Q: A loop proline, flanked by asparagine and lysine, marks this site on large ribosomal subunit protein uL1 from Streptococcus equi subsp. zooepidemicus.

The target is: MAKKSKQMRAALEKVDSTKAYSVEEAVTLAKETNFAKFDASVEVAYNLNIDVRKADQQIRGAMVLPNGTGKTQRVLVFARGAKAEEAKAAGADFVGEDDLVAKINGGWLDFDVVIATPDMMAIVGRLGRVLGPRNLMPNPKTGTVTMDVAKAVEESKGGKITYRADKAGNVQAIIGKVSFDADKLVENFKAFHEVMVKAKPATAKGTYMTNVSITTTQGVGIKVDPSSF

The starting 83-residue minibinder is: EEEYEWKLYEIDPNDTDGILDLPQGEFNVWAVDEDGEITEQDSYDFEDLSKEELREQMRKVVEMFKPKIKPGDKLYIQVERRR

Co-folded model of the target and the binder:
């Protein structure tokens, strides 16, 4: 086992690893124990007692955080006609059709989110080998394949996050930056927690949330009491 | 990456034999009405399943969608694979 840094050891002294903190305490403690020299992301993690091999126990989706994520997103939209104009009016950074396919195939990747209308997916599918490994392929579950392109653009610029359970049943999400006021992080955390509660599969057995934690980039993990929300 | 695949299949919900050979991966399933609107959708991450286990799960998925699909709607299965 590699030795922990001085900064990590000092941060660990402030955290009781056997205690599950309230949401408010955990957010405050995460900010206080953060030692990164940049504006670190604040991340939450859920260990869920689900069987992800079952169709009825899958967890995947998106939501818009009430206070955003602290990131500026460049939004690309594949759309035709009136939907293309709608996307432009909503503030999309790039809107197009085959012209965007040619640029992307030429190595241009200066965007963070891809939205498409359903009729455009045949064209977008040709980009799967480029966009897929970067998690940029649009899909309906995250709201990035939609006829309502204006809403999708607004949500993406407004702090939308995506989440999914891995094969161990774990979900992770960014809820903001360490520079956010604590009350804004608490509000984002509570909003995401409600989404996780509502996502409980009807067929899940036993205790659903076996652990909830919060951390900052490079920081200590802090256990959170699921009943404190 | 060259091992990544993305495929879109139009499925007849009343003829599921065609879905029995779908590859493993991340699945997005959606129904689209005649106006292009998505009327029903869900997502599934079917990794580490045997071929038979995958077939069983995909049958369940189609059966869950079937009563929600109206005549004229189209059912799509999108598969992403990282090998």
């Amino acid at each position: 086992m590699a030795k922990k840094s001085k900064q990590m050891r000092a941060a660990l002294e402030k955290v009781d690893s056997t205690k599950a903190y309230s949401v408010e305490e955990a957010v405050t403690l995460a900010k206080e124990t953060n030692f990164a020299k940049f504006d670190a992301s604040v991340e939450v993690a859920y260990n869920l007692n689900i069987d992800v091999r079952k169709a009825d126990q899958q967890i995947r989706g998106a939501m818009v955080l009430p206070n955003g994520t602290g990131k500026t997103q460049r939004v690309l939209v594949f759309a035709r006609g009136a939907k293309a104009e709608e996307a432009k009016a909503a503030g999309a950074d790039f809107v197009g059709e085959d012209d965007l396919v040619a640029k992307i195939n030429g190595g241009w990747l200066d965007f963070d989110v891809v939205i498409a209308t359903p009729d455009m997916m045949a064209i977008v599918g040709r980009l799967g080998r480029v966009l897929g490994p970067r998690n940029l392929m649009p899909n309906p579950k995250t709201g990035t394949v939609t006829m309502d392109v204006a809403k999708a653009v607004e949500e993406s610029k407004g702090g939308k996050i995506t989440y999914r359970a891995d094969k161990a049943g774990n979900v992770q999400a960014i809820i903001g930056k360490v520079s956010f006021d604590a009350d804004k992080l608490v509000e984002n955390f509570k909003a995401f927690h409600e989404v996780m509660v509502k996502a409980k599969p009807a067929t899940a057995k036993g205790t659903y949330m076996t652990n909830v934690s919060i951390t900052t980039t490079q920081g200590v993990g802090i256990k959170v009491d699921p009943s404190s929300f | 990456e060259e091992e990544y695949e993305w495929k879109l299949y139009e499925i007849d919900p009343n003829d599921t034999d065609g879905i029995l050979d779908l590859p493993q991966g991340e699945f997005n399933v959606w129904a689209v009405d005649e106006d292009g609107e998505i009327t029903e959708q869900d997502s599934y991450d079917f990794e580490d399943l045997s071929k038979e286990e995958l077939r069983e799960q995909m049958r369940k998925v189609v059966e869950m969608f079937k009563p929600k699909i109206k005549p004229g709607d189209k059912l799509y299965i999108q598969v992403e694979r990282r090998r």

What kind of evidence is there?

A: All structures and outcomes here are computed predictions, with no binding measurements behind them.

Q: So if I introduce Gln41Ser, Gln57Val and Arg82Tyr into the binder, does binding go down?

A: No, it is predicted to hold about steady. Ser41, in the third strand, keeps target Pro140 but loses Lys141. Helical Val57 gives up a hydrogen bond to target Ala55, and loop residue Tyr82 trades hydrogen bonds to target Gly132 and Asn135 for contact with Pro133. Individual effects may cancel. The start remains the working design.

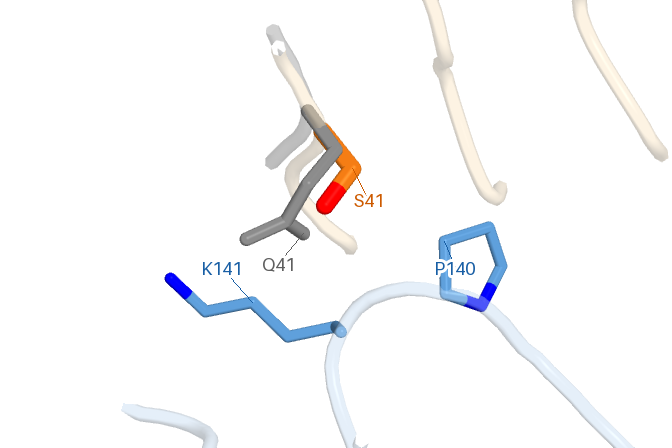
Gln41Ser beside target Pro140 and Lys141, with the old side chain gray, the new orange and target residues blue. The close-ups each come from a single predicted structure, whose polar contacts are dashed; a bond that most other predictions lack is treated as absent in the text.

Q: Would Gln41Asp tighten or loosen the grip on the target?

A: Tighten it, in the prediction. Asp41 still rests on target Pro140 but no longer on Lys141. A shorter side chain may fit better, though the contacts don't explain the gain. The working design takes Asp41.

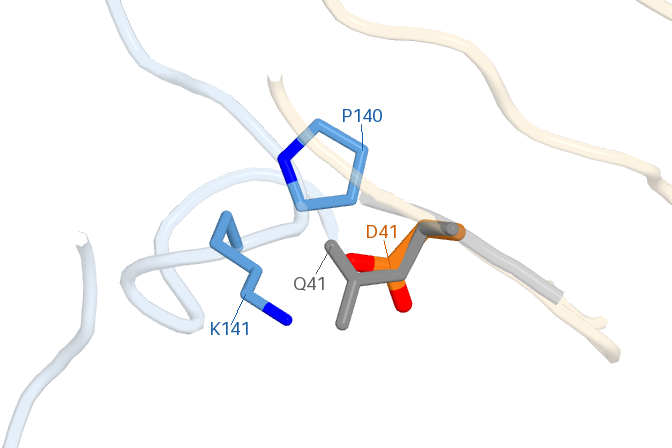
Gln41Asp with target Pro140 and Lys141.

Q: If the working design acquires Ser43Thr, which direction would binding move?

A: Downward, most likely. This third-strand position keeps target Arg60 and exchanges Lys141 for a hydrogen bond to Asn139, while contacts shift around binder Tyr4 and Trp6. Branching beside the backbone may be awkward here. Ser43 stays.

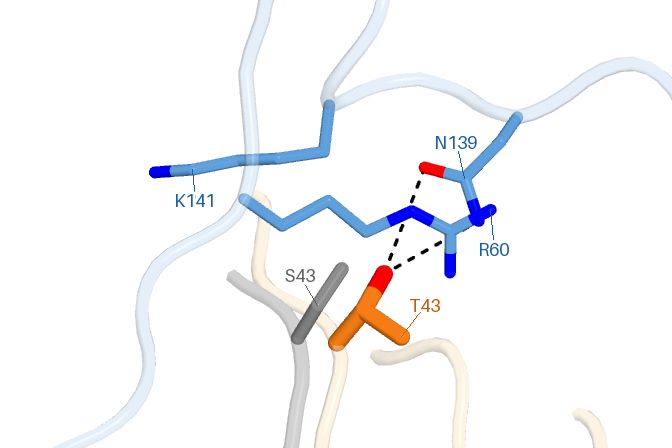
Ser43Thr with target Arg60, Asn139 and Lys141.

Q: If I introduce Tyr44Val, Asp48Gln and Gln57Leu, does binding go down?

A: Yes, predicted binding drops. Val44, in the third strand, loses target Gln58; loop residue Gln48 forfeits a salt bridge to target Lys167; and Leu57 lets go of target Lys54 and Ala55. Any of these could matter, and none of the mutations is kept.

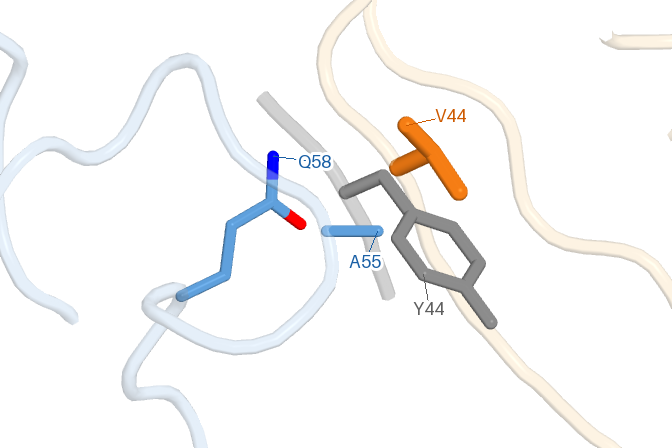
Tyr44Val with target Ala55 and Gln58.

Q: Would Trp30Tyr tighten or loosen the grip?

A: Tighten it, as modelled. In the second strand, tryptophan touches target Pro118 and Pro140, whereas tyrosine settles on Pro140 alone. Aromatic rings pair well with proline, and the smaller ring may fit more easily. Tyr30 is carried forward.

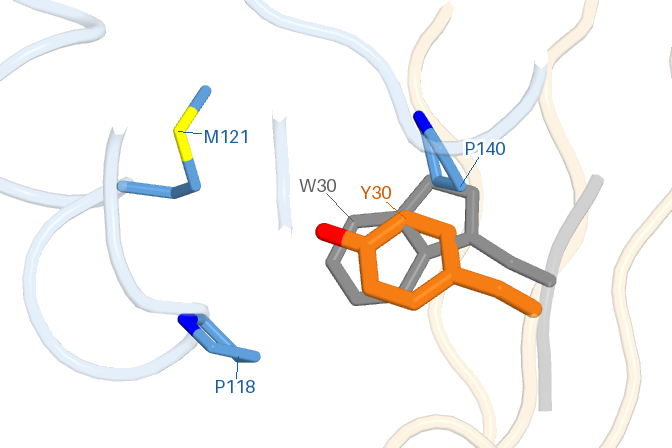
Trp30Tyr with target Pro118, Met121 and Pro140.

Q: Suppose the working design acquires Gly36Phe. Where does binding move?

A: Downward, most likely. The loop glycine only grazes target Pro118 and Met147, while phenylalanine lies against Asp119 and Met147. The loop may need glycine's flexibility, or a greasy ring may sit poorly beside an acid. Gly36 stays.

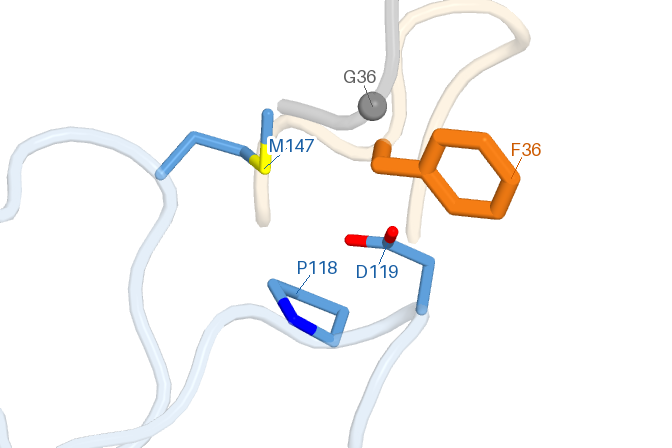
Gly36Phe with target Pro118, Asp119 and Met147.

Q: So if I introduce Ser43Tyr, does binding go down?

A: No, it is predicted to go up. In the current working design, Ser43 touches only target Lys141; tyrosine reaches Arg60 too. Unlike threonine, it offers a flat ring, which plausibly suits these long, positively charged side chains. Tyr43 is adopted.

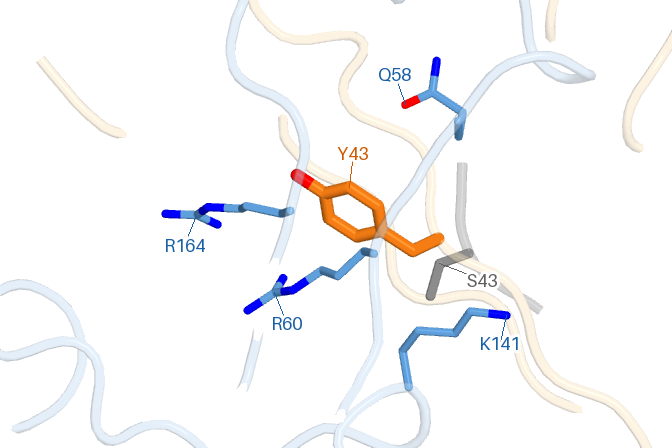
Ser43Tyr with target Gln58, Arg60, Lys141 and Arg164.

Q: Would Leu8Phe tighten or loosen the grip?

A: Loosen it greatly, by prediction. Both side chains meet target Met121 from the first strand, so the contacts don't explain the drop. The rigid ring may be too bulky for this spot. Leu8 stays.

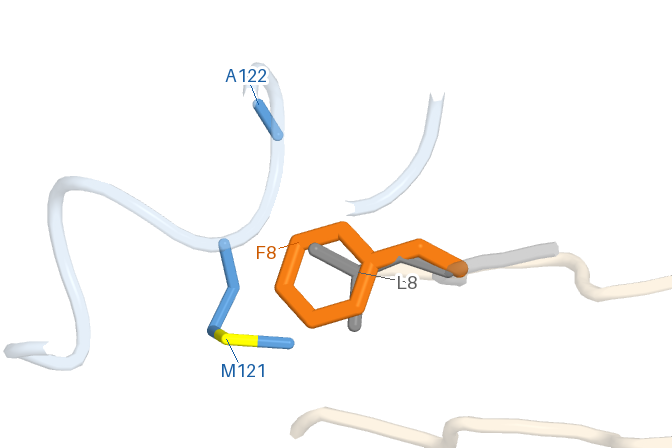
Leu8Phe with target Met121 and Ala122.

Q: With Ile38Thr in the working design, which way would binding move?

A: Sharply downward, most likely. From its loop, isoleucine nestles against target Pro118, Pro140 and Val145, which threonine only brushes. A smaller, polar side chain probably leaves this hydrophobic patch poorly covered. Ile38 stays.

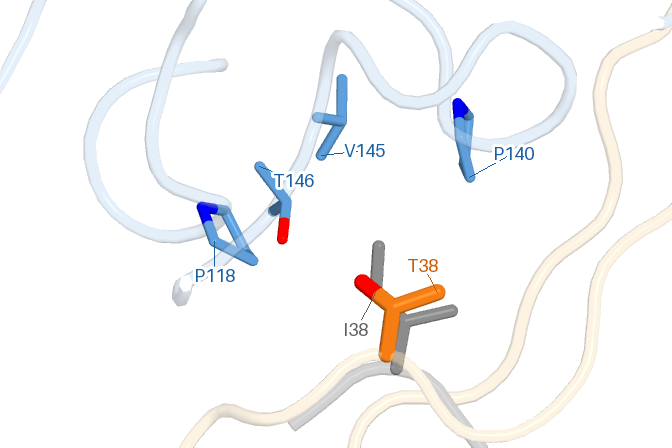
Ile38Thr with target Pro118, Pro140, Val145 and Thr146.

Q: If I introduce Asp41Val, does binding go down?

A: No, predicted binding stays about level. Valine touches target Lys141 as well as Pro140, but binder Ile38 loses target Pro140, and binder Asp42 its salt bridge to target Lys141. Negative charge at position 41 seems dispensable, though the working design retains Asp41.

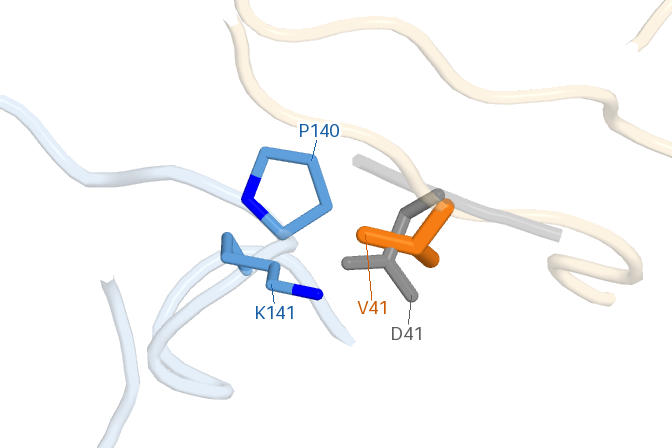
Asp41Val with target Pro140 and Lys141.

Q: Would Glu3Gly, Tyr4Phe and Leu8Phe together tighten or loosen the grip?

A: Loosen it, in the model. Loop position 3 has no lasting target contact either way. Tyr4 lies along target Gly128, Gly132 and Pro133 with a backbone hydrogen bond to Arg129, whereas Phe4 here merely skims that arginine. Phe8 touches target Met121 and Ala122. Leu8Phe is a suspect, given its result alone, but the mutations are entangled, and all are dropped.

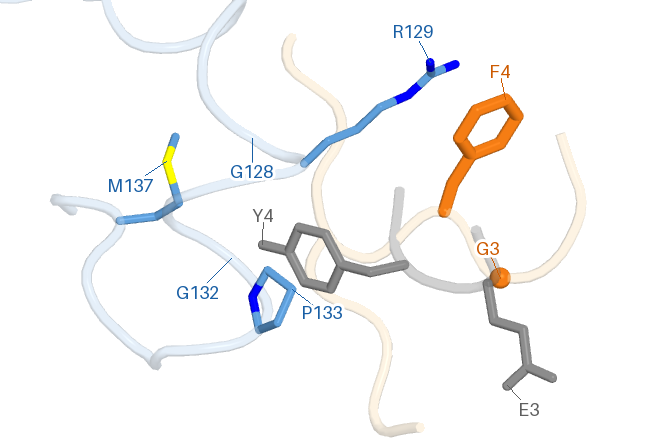
Tyr4Phe and Glu3Gly with target Gly128, Arg129, Gly132 and Pro133.

Q: If the working design acquires Tyr44Thr, where does binding go?

A: Downward, most likely. Tyrosine leans on target Ala55 and Gln58, while threonine hardly reaches Gln58. Salt bridges to target Lys141 and Lys167 also disappear elsewhere. As with valine earlier, a short side chain probably cannot span the gap. Tyr44 stays.

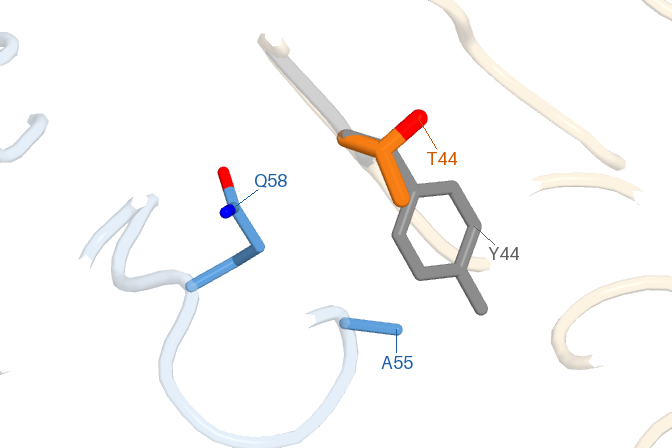
Tyr44Thr with target Ala55 and Gln58.

Q: So if I introduce Tyr4Phe, Asn28Asp and Asp45Asn, does binding go down?

A: No, it is predicted to rise. This time Phe4 holds target Gly128, Gly132 and Pro133, though the backbone bond to Arg129 goes. Asp28, in the second strand, keeps target Asn139 and adds Pro140. Asn45, in the third, preserves the backbone hydrogen bond to target Gln58. No single mutation can take the credit, and all three join the working design.

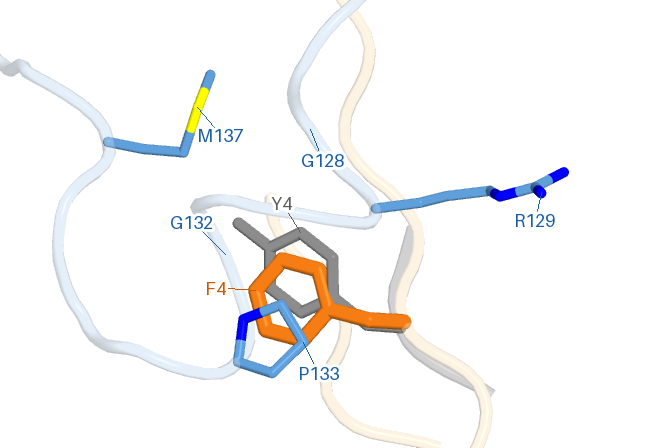
Tyr4Phe with target Gly128, Arg129, Gly132 and Pro133.

Q: Would Tyr30Phe tighten or loosen the grip?

A: Loosen it, as computed. Either ring sits on target Pro140, so the contacts offer no clear reason. The hydroxyl may help by keeping the ring's edge compatible with water. Tyr30 stays.

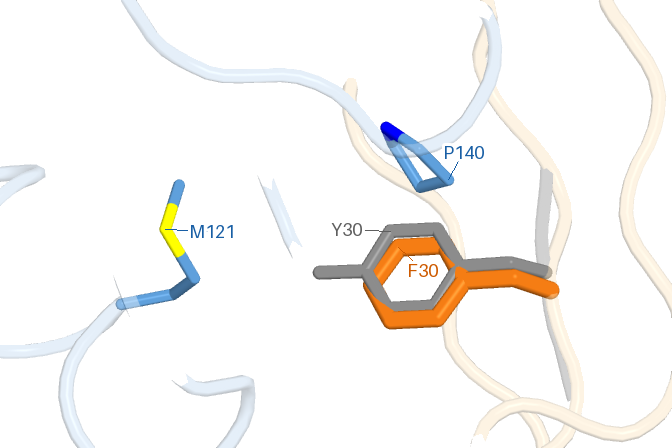
Tyr30Phe with target Met121 and Pro140.

Q: And if the working design acquires Asp35Asn, which direction would binding move?

A: Probably nowhere; the prediction is about flat. Both loop residues only graze target Met147, so this charge seems to matter little. Asp35 stays.

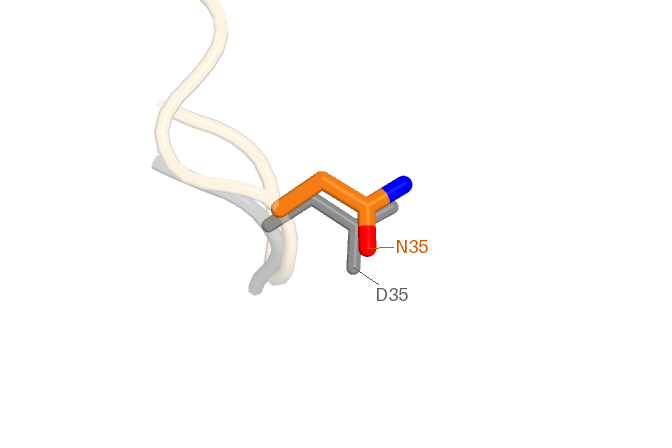
Asp35Asn, with no target residue near enough to draw.

Q: Which variant is best overall?

A: The one carrying Tyr4Phe, Asn28Asp, Trp30Tyr, Gln41Asp, Ser43Tyr and Asp45Asn. It is predicted to bind far better than the start, with a confidently modelled interface.

Its sequence is: EEEFEWKLYEIDPNDTDGILDLPQGEFDVYAVDEDGEITEDDYYNFEDLSKEELREQMRKVVEMFKPKIKPGDKLYIQVERRR

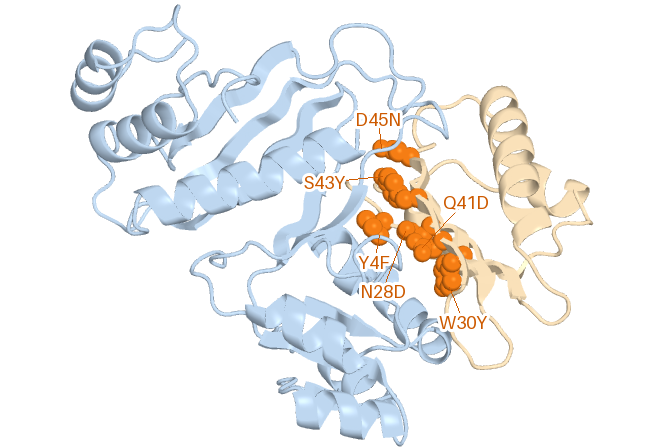
The final complex, with the target pale blue, the binder pale orange and side chains that differ from the start as orange spheres.

Q: What does this target want from a binder?

A: The predictions favor close, well-sized packing around target Pro140: hydrophobic Ile38, which also covers target Pro118 and Val145; tyrosine at binder position 30; and a compact aspartate or valine at 41. They favor Tyr43 against target Arg60 and Lys141, Tyr44 against target Ala55, and Leu8 against target Met121.

Binder Phe4 and Trp6 cover the target's glycine-rich helical surface, with Phe4, Asp28 and Asn45 supported only as a set. Binder acids form salt bridges to the target's arginines and lysines, though none of these bridges is tested alone.

The predictions disfavor threonine at binder positions 38, 43 and 44, and phenylalanine at 8, 30 and 36. The largest penalties come from a small polar residue at 38 and a bulky ring at 8.